# Fitting a nanobody to an acyl carrier protein

How does a binder cover exposed hydrophobic side chains when acids and hydroxyls lie right beside them? This site on an acyl carrier protein from Micrococcales poses that problem. Its mostly helical surface mixes phenylalanines and an isoleucine, which favor burial, with polar groups that need water or a hydrogen-bonding partner.

Target sequence: MIDDATLRTILSTHLPEADAAERALADPEASLFELGLDSIATFALLDDLAAAGVQAEFTELIARPTVSFLREASQR

Starting nanobody: QLQLVESGGGLVQAGGSLRLSCTASGSVDFMGWFRQGPGKEREFVAVIIIGDGSTYYVDSVKGRFTISRDNAKNTLYLQMNSLKSEDTAVYYCAAIGLEPGSKMYWGKGTRVTVSS

Predicted complex (target, then binder):
């Protein structure tokens, strides 16, 4: 399972606003695209998640671009 | 300020075809289609990445739907073939613009009804 500290680090790397990672963690159903994630950042995010042991496909993230999905995917 | 205008929805018999269009008012990073069926949450259908033309589809539409774009007209298409009753939904065009930190923009939706 991915812990919140690791997830925060990955999110803050790829979201443009300084507080966006905290906002995503505080509202796990908020859309990461509404928080500023773009297509390049999405692929980089998925690479960082894979390095942390979380397997998720681009199509899965596009369908549910939320911290709730990322936590769920980390448990598989 | 990115505006997305959909068209092409309608009533069609199962097994039939329909083509949806979406015109964007400005430059985009990616564009795609989502849909919301009766009593269901909105779901991803298809997306195209403008920079390299890569396309991605939800499994339930692979082989039946084709996403494409006319760059000269700044228009996204969804060709829907072999339509099934479960494809009945409001279809929404969505896009992220090229500006840093662009948020996702949504069209008003176009209704597709597939009768059996």
């Amino acid at each position: 399972m991915i812990d919140d500290a690791t997830l925060r680090t990955i999110l803050s790397t790829h979201l443009p606003e300084a507080d966006a990672a905290e906002r995503a963690l505080a509202d796990p159903e908020a859309s990461l695209f509404e928080l500023g994630l773009d297509s390049i950042a999405t692929f980089a995010l998925l690479d960082d998640l894979a390095a942390a042991g979380v397997q998720a496909e681009f199509t899965e993230l596009i369908a549910r671009p939320t911290v709730s999905f990322l936590r769920e995917a980390s448990q598989r | 300020q990115l505006q997305l205008v959909e068209s092409g929805g309608g009533l069609v018999q199962a097994g039939g075809s329909l083509r949806l269009s979406c015109t964007a008012s400005g430059s985009v990073d990616f564009m795609g289609w989502f849909r919301q069926g009766p009593g269901k949450e909105r779901e991803f259908v298809a997306v195209i990445i403008i920079g390299d033309g890569s396309t991605y589809y939800v499994d339930s539409v692979k082989g039946r739907f084709t996403i494409s774009r006319d760059n000269a007209k700044n228009t996204l298409y969804l060709q829907m073939n072999s339509l099934k009753s479960e494809d009945t939904a409001v279809y929404y065009c969505a896009a992220i613009g090229l500006e840093p930190g662009s948020k996702m923009y949504w069209g008003k939706g176009t209704r597709v009804t597939v009768s059996s």

Every structure and binding outcome here is computed rather than measured. Numbering runs sequentially along each chain, without an antibody scheme, and residues belong to the binder unless marked as the target's. Each design is compared with the parent, the best design so far.

## D29K and Y56M

Is binding lost with D29K and Y56M?

Result: Yes, predicted binding declines. In the parent, D29 hydrogen-bonds to target S39, while Y56 lies against target F43, F58 and T59. Lysine might seem a better neighbor for the nearby target D38, but the variant has no reliable pose, and neither mutation can be blamed alone.

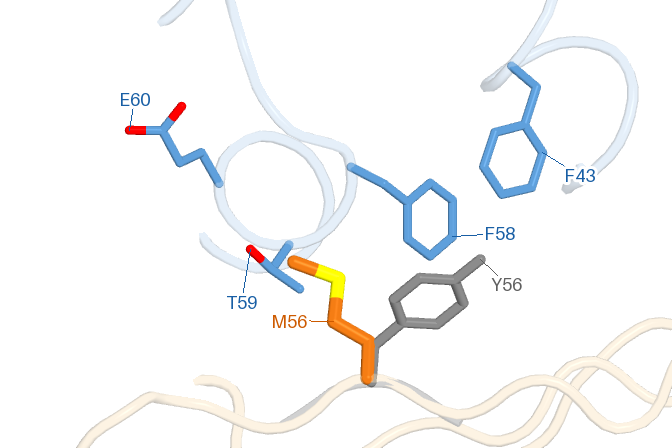
Y56M is overlaid on the parent's pose near target F43, F58 and T59, with the old side chain gray, the new one orange and the target blue. Each close-up shows one of several predicted models, with close polar atoms joined by dashes; some don't hold up in repeat predictions, and the text doesn't count them.

## D29F

How would you characterize the impact of D29F on the bound state?

Result: The modelled bound state is destabilized, and no convincing placement emerges. Phenylalanine removes the like charge beside target D38, but its ring cannot hydrogen-bond to target S39. Those bonds probably outweigh the repulsion.

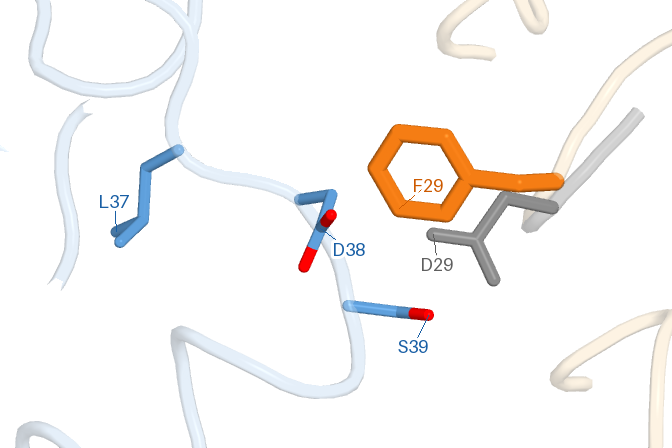
D29F is shown beside target L37, D38 and S39.

## D29E

In the model, does D29E tighten or loosen the complex?

Result: It loosens the modelled complex, leaving the pose uncertain. Glutamate keeps the charge and adds one methylene, which suggests that bonding to target S39 depends on aspartate's shorter reach.

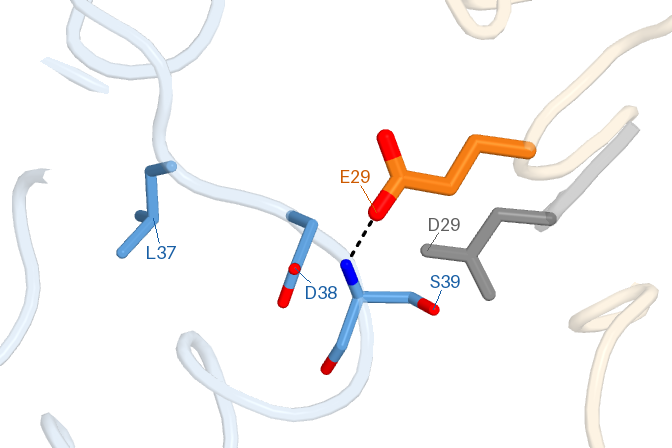
D29E appears with target L37, D38 and S39.

## I49L and S102F

If you tried I49L with S102F, what would you anticipate for binding?

Result: A predicted decline. I49 rests on target S39 and F58, while S102 only grazes target F33 and G36. Altered branching or the added ring could spoil the fit, but there is no dependable pose to tell us which.

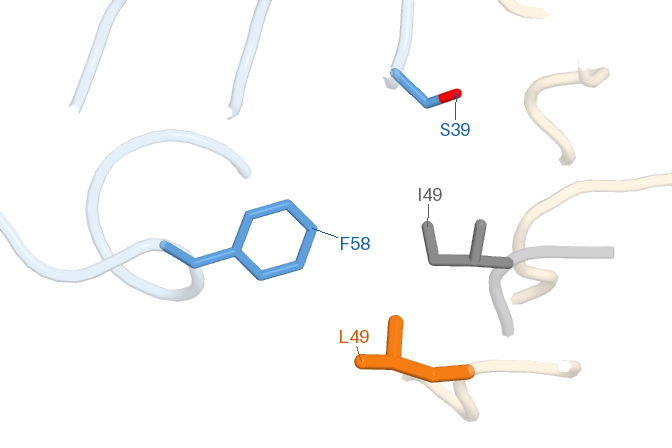
I49L is shown against target S39 and F58.

## Y56F and K103S

Is the variant with Y56F and K103S a stronger binder?

Result: Yes, it is predicted to be far stronger, and it becomes the parent. F56 keeps the contacts with target F43, F58 and T59 while shedding a hydroxyl that may be costly to bury. S103 touches target E34, as lysine does, and adds a hydrogen bond to it.

Elsewhere, D29 now packs against target S39, F30 reaches target F58, and F34 replaces F44 against target A63. This design alone cannot divide the credit between its mutations.

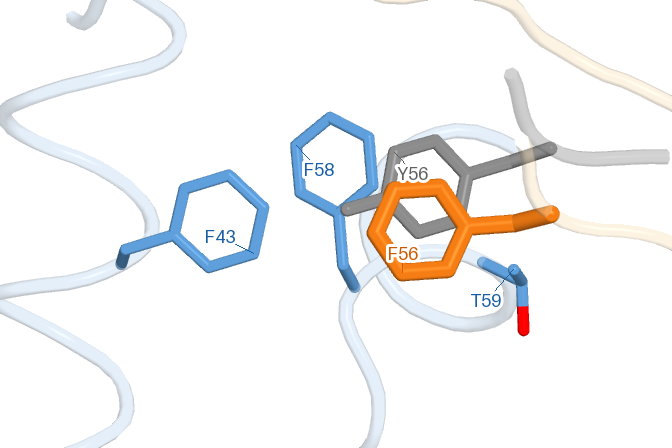
Y56F is shown among target F43, F58 and T59.

## D29L and I96E

Is binding lost with D29L and I96E?

Result: Yes, predicted binding falls sharply, and the pose is unresolved. Leucine cannot supply aspartate's hydrogen bonds to target S39, and glutamate puts a charge where I96 meets the ring of target F33. Either could be costly.

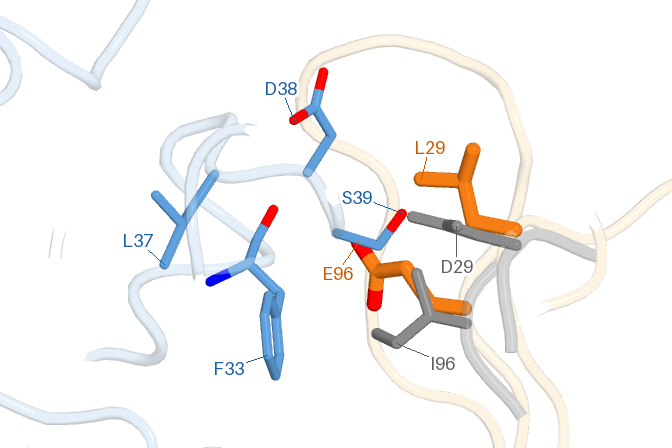
D29L and I96E appear with target F33, L37, D38 and S39.

## D29E and S103H

What do D29E and S103H do to the bound state?

Result: They greatly destabilize it in the model, which finds no trustworthy pose. Both replace short hydrogen-bonding side chains, the partners of target S39 and E34, with larger ones. D29E is unfavorable alone in the starting design, so histidine's share remains unknown.

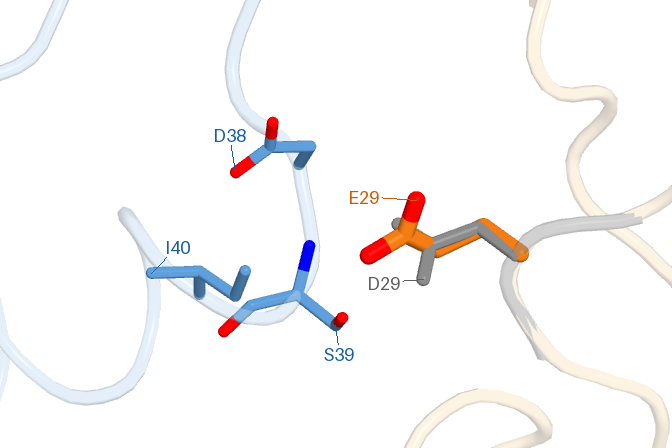
D29E is overlaid on the parent's pose near target D38, S39 and I40.

## F56Y

Does F56Y tighten or loosen the modelled complex?

Result: It loosens the modelled complex considerably. Tyrosine still touches target F58 and T59 but leaves target F43. F30 also loses target F58, and S103 loses its hydrogen bond to target E34. This reversal isolates the hydroxyl: with S103 present, phenylalanine is much preferred, plausibly because a nonpolar ring seats better on this patch.

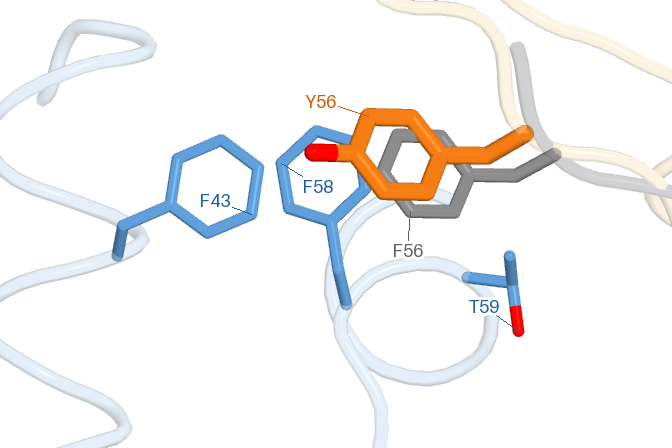
F56Y is shown beside target F43, F58 and T59.

## G101L

What would you expect for binding from G101L?

Result: A large predicted decline. Glycine skims target F33, E34 and G36, whereas leucine reaches target P16 and E17. Meanwhile, F30 and V47 lose target F58, and the bond from S103 to target E34 disappears. The new peripheral contact seems to come at the expense of the central fit.

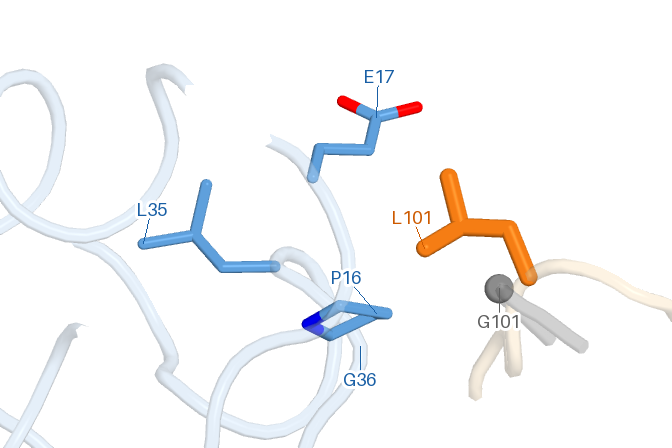
G101L appears near target P16, E17, L35 and G36, with the parent overlaid on the new pose.

## V28T and S103P

Do V28T and S103P make a stronger binder?

Result: Yes, stronger by prediction, and both are carried forward. Position 28 has no consistent target contact before or after. P103 stays against target E34 without serine's hydrogen bond, so that bond appears dispensable. Proline may stiffen the loop in a useful shape, but the contacts neither explain the gain nor assign it to one mutation.

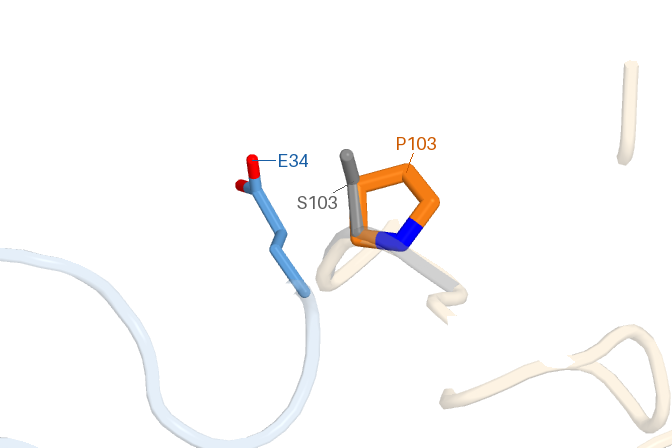
S103P is shown next to target E34.

## F56I and S102K

Is binding lost with F56I and S102K?

Result: Yes, computed binding drops steeply, with no reliable pose. Branched isoleucine may cover target F43, F58 and T59 less well than a flat ring, while lysine adds length and charge where serine just brushes target F33 and E34. The two effects cannot be separated.

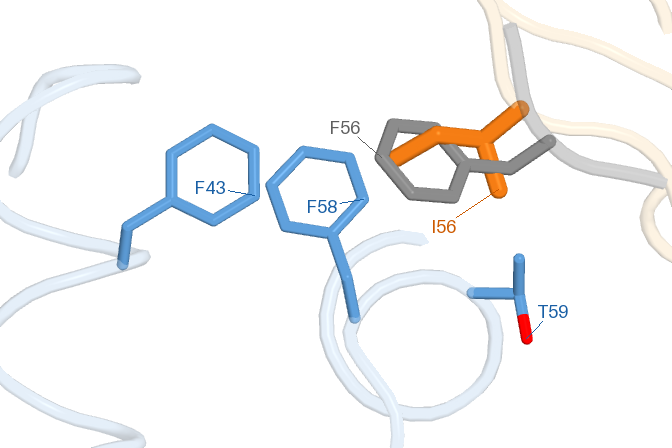
F56I appears with target F43, F58 and T59.

## S102N

How does S102N affect the bound state?

Result: The predicted bound state is strongly destabilized. Serine grazes target F33 and E34, and asparagine is similarly marginal near target F33 and G36, so local contacts explain little. Farther away, F30 and V47 lose target F58, and F44 replaces F34 at target A63. A change in loop shape may be shifting the whole binder.

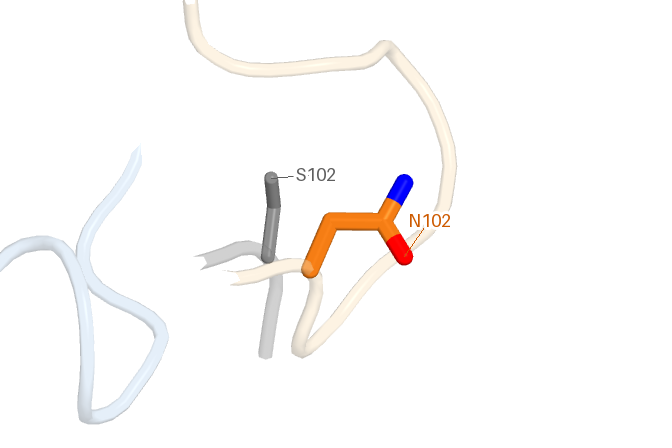
S102N is shown with the parent overlaid on the new pose and no target residue near enough to draw.

## F30W and F56G

Do F30W and F56G tighten or loosen the complex?

Result: They loosen the modelled complex greatly. W30 keeps target F33 and I62 but loses target F58. G56 gives up the ring's packing on target F43, F58 and T59, scarcely reaching the last. Uncovering that patch is a likely cost, though tryptophan may contribute too.

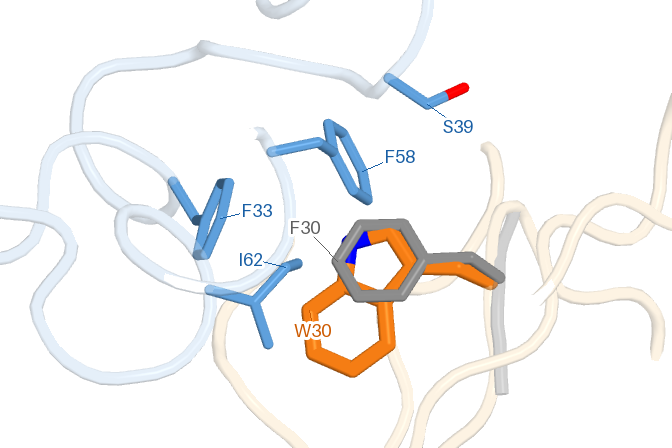
F30W is shown among target F33, S39, F58 and I62.

## I96L

If you tried I96L, what outcome would you anticipate?

Result: An improvement in predicted binding, making this the parent. Both isomers contact target F33, but with leucine present, F34 and M104 also reach target I62. Moving a methyl branch apparently lets the surrounding hydrophobic surfaces settle closer together.

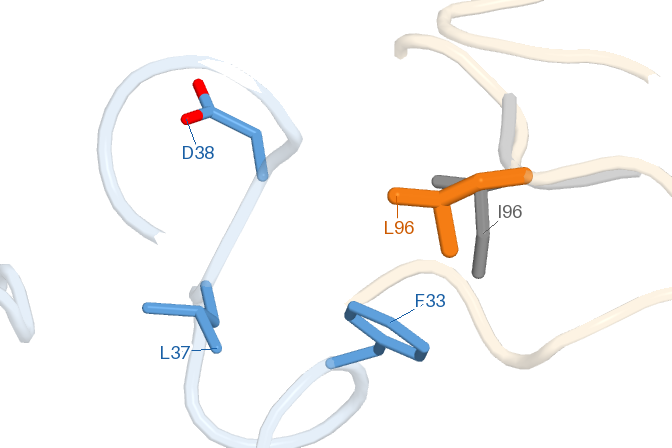
I96L appears beside target F33, L37 and D38.

## I49F and S102H

Is the variant with I49F and S102H a stronger binder?

Result: No, it is predicted to be much weaker and cannot be placed with confidence. Rings replace both I49, which sits against target S39 and F58, and S102, at the fringe of target F33 and E34. Crowding is plausible at either position.

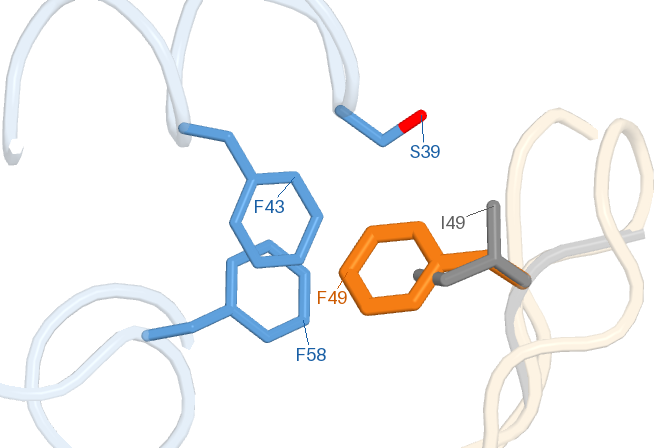
I49F is overlaid on the parent's pose near target S39, F43 and F58.

## F56L

Is binding lost with F56L?

Result: No, predicted binding is roughly preserved, and the parent keeps F56. Leucine holds target F58 and T59 without reaching target F43. In this parent, a suitably shaped nonpolar side chain seems sufficient even without a ring.

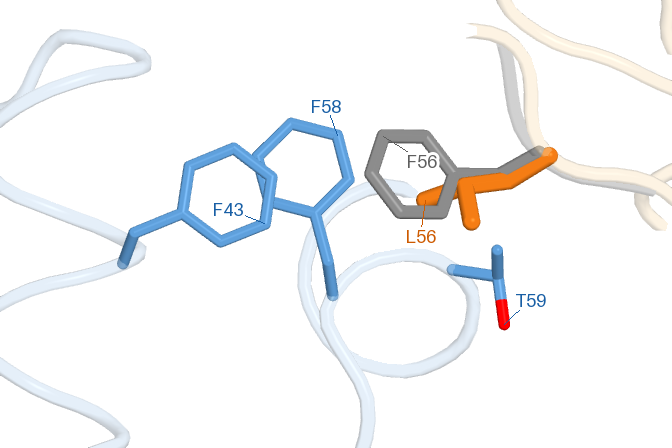
F56L is shown with target F43, F58 and T59.

## G101K

How would you characterize the impact of G101K on the bound state?

Result: Its computed stability is essentially unaltered, so G101 stays. Where glycine makes only glancing contact, lysine lies along target E17 and E34 and forms a salt bridge with the former. It also approaches the positive target R23, which may offset the gain. Its charge may suit this acidic edge better than leucine does, although the two are tested in different parents.

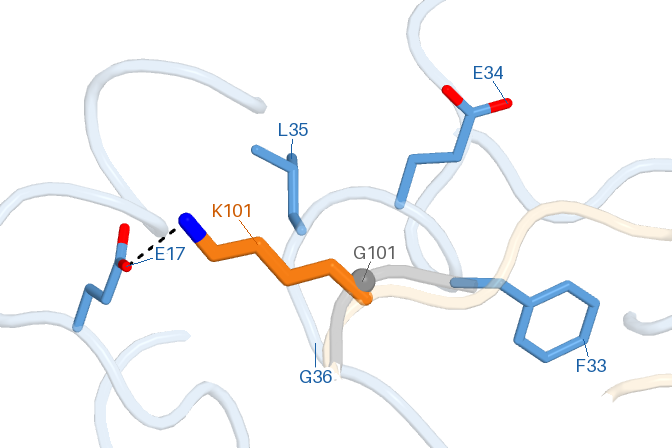
G101K appears near target E17, F33, E34 and G36.

## F30Y

In the model, does F30Y tighten or loosen the complex?

Result: It loosens the modelled complex severely. The ring keeps target I62 but trades target F33 for target S39, while F34 and M104 both lose target I62. The added hydroxyl probably displaces the ring and disturbs the hydrophobic cluster around it.

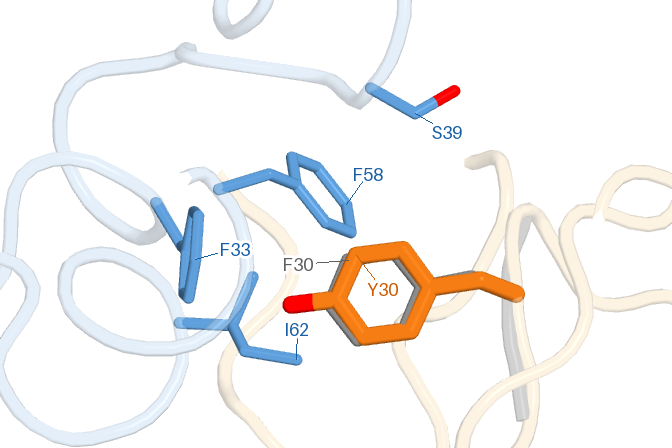
F30Y is shown among target F33, S39, F58 and I62.

## What this target wants from a binder

The best design overall carries V28T, Y56F, I96L and K103P, the last reached by way of serine. It is predicted to bind far better than the start, with a confidently modelled interface.

Final sequence: QLQLVESGGGLVQAGGSLRLSCTASGSTDFMGWFRQGPGKEREFVAVIIIGDGSTFYVDSVKGRFTISRDNAKNTLYLQMNSLKSEDTAVYYCAALGLEPGSPMYWGKGTRVTVSS

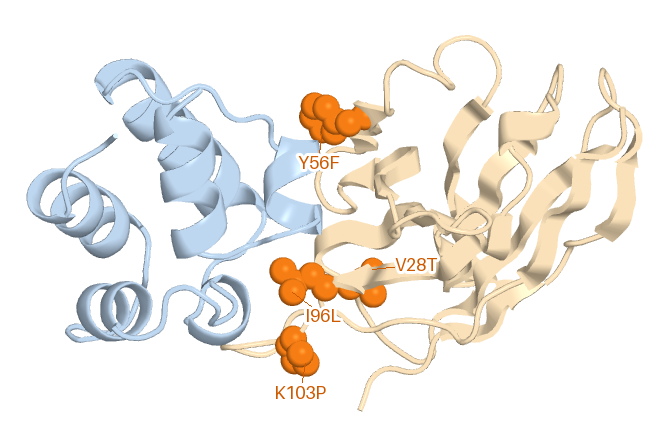
The whole final complex shows the target in pale blue and the binder in pale orange, with side chains that differ from the start as orange spheres.

The predictions favor a closely fitted hydrophobic face. F30, L96 and M104 cover target F33, while F30, F34, F44, V47 and M104 surround target I62. V47, I49 and F56 meet target F58. Position 30 does best with phenylalanine, position 96 with leucine, and position 56 with either. Isoleucine remains the safest choice at 49, though its replacements are tested only alongside other mutations.

At the polar rim, the predictions favor aspartate at 29 to hydrogen-bond with target S39, despite the neighboring target D38. They favor serine at 102, accept glycine or lysine at 101, and accommodate proline at 103 against target E34. They argue against hydroxyls on the rings at 30 and 56, a longer or nonpolar side chain at 29, leucine at 101, and added bulk at 102.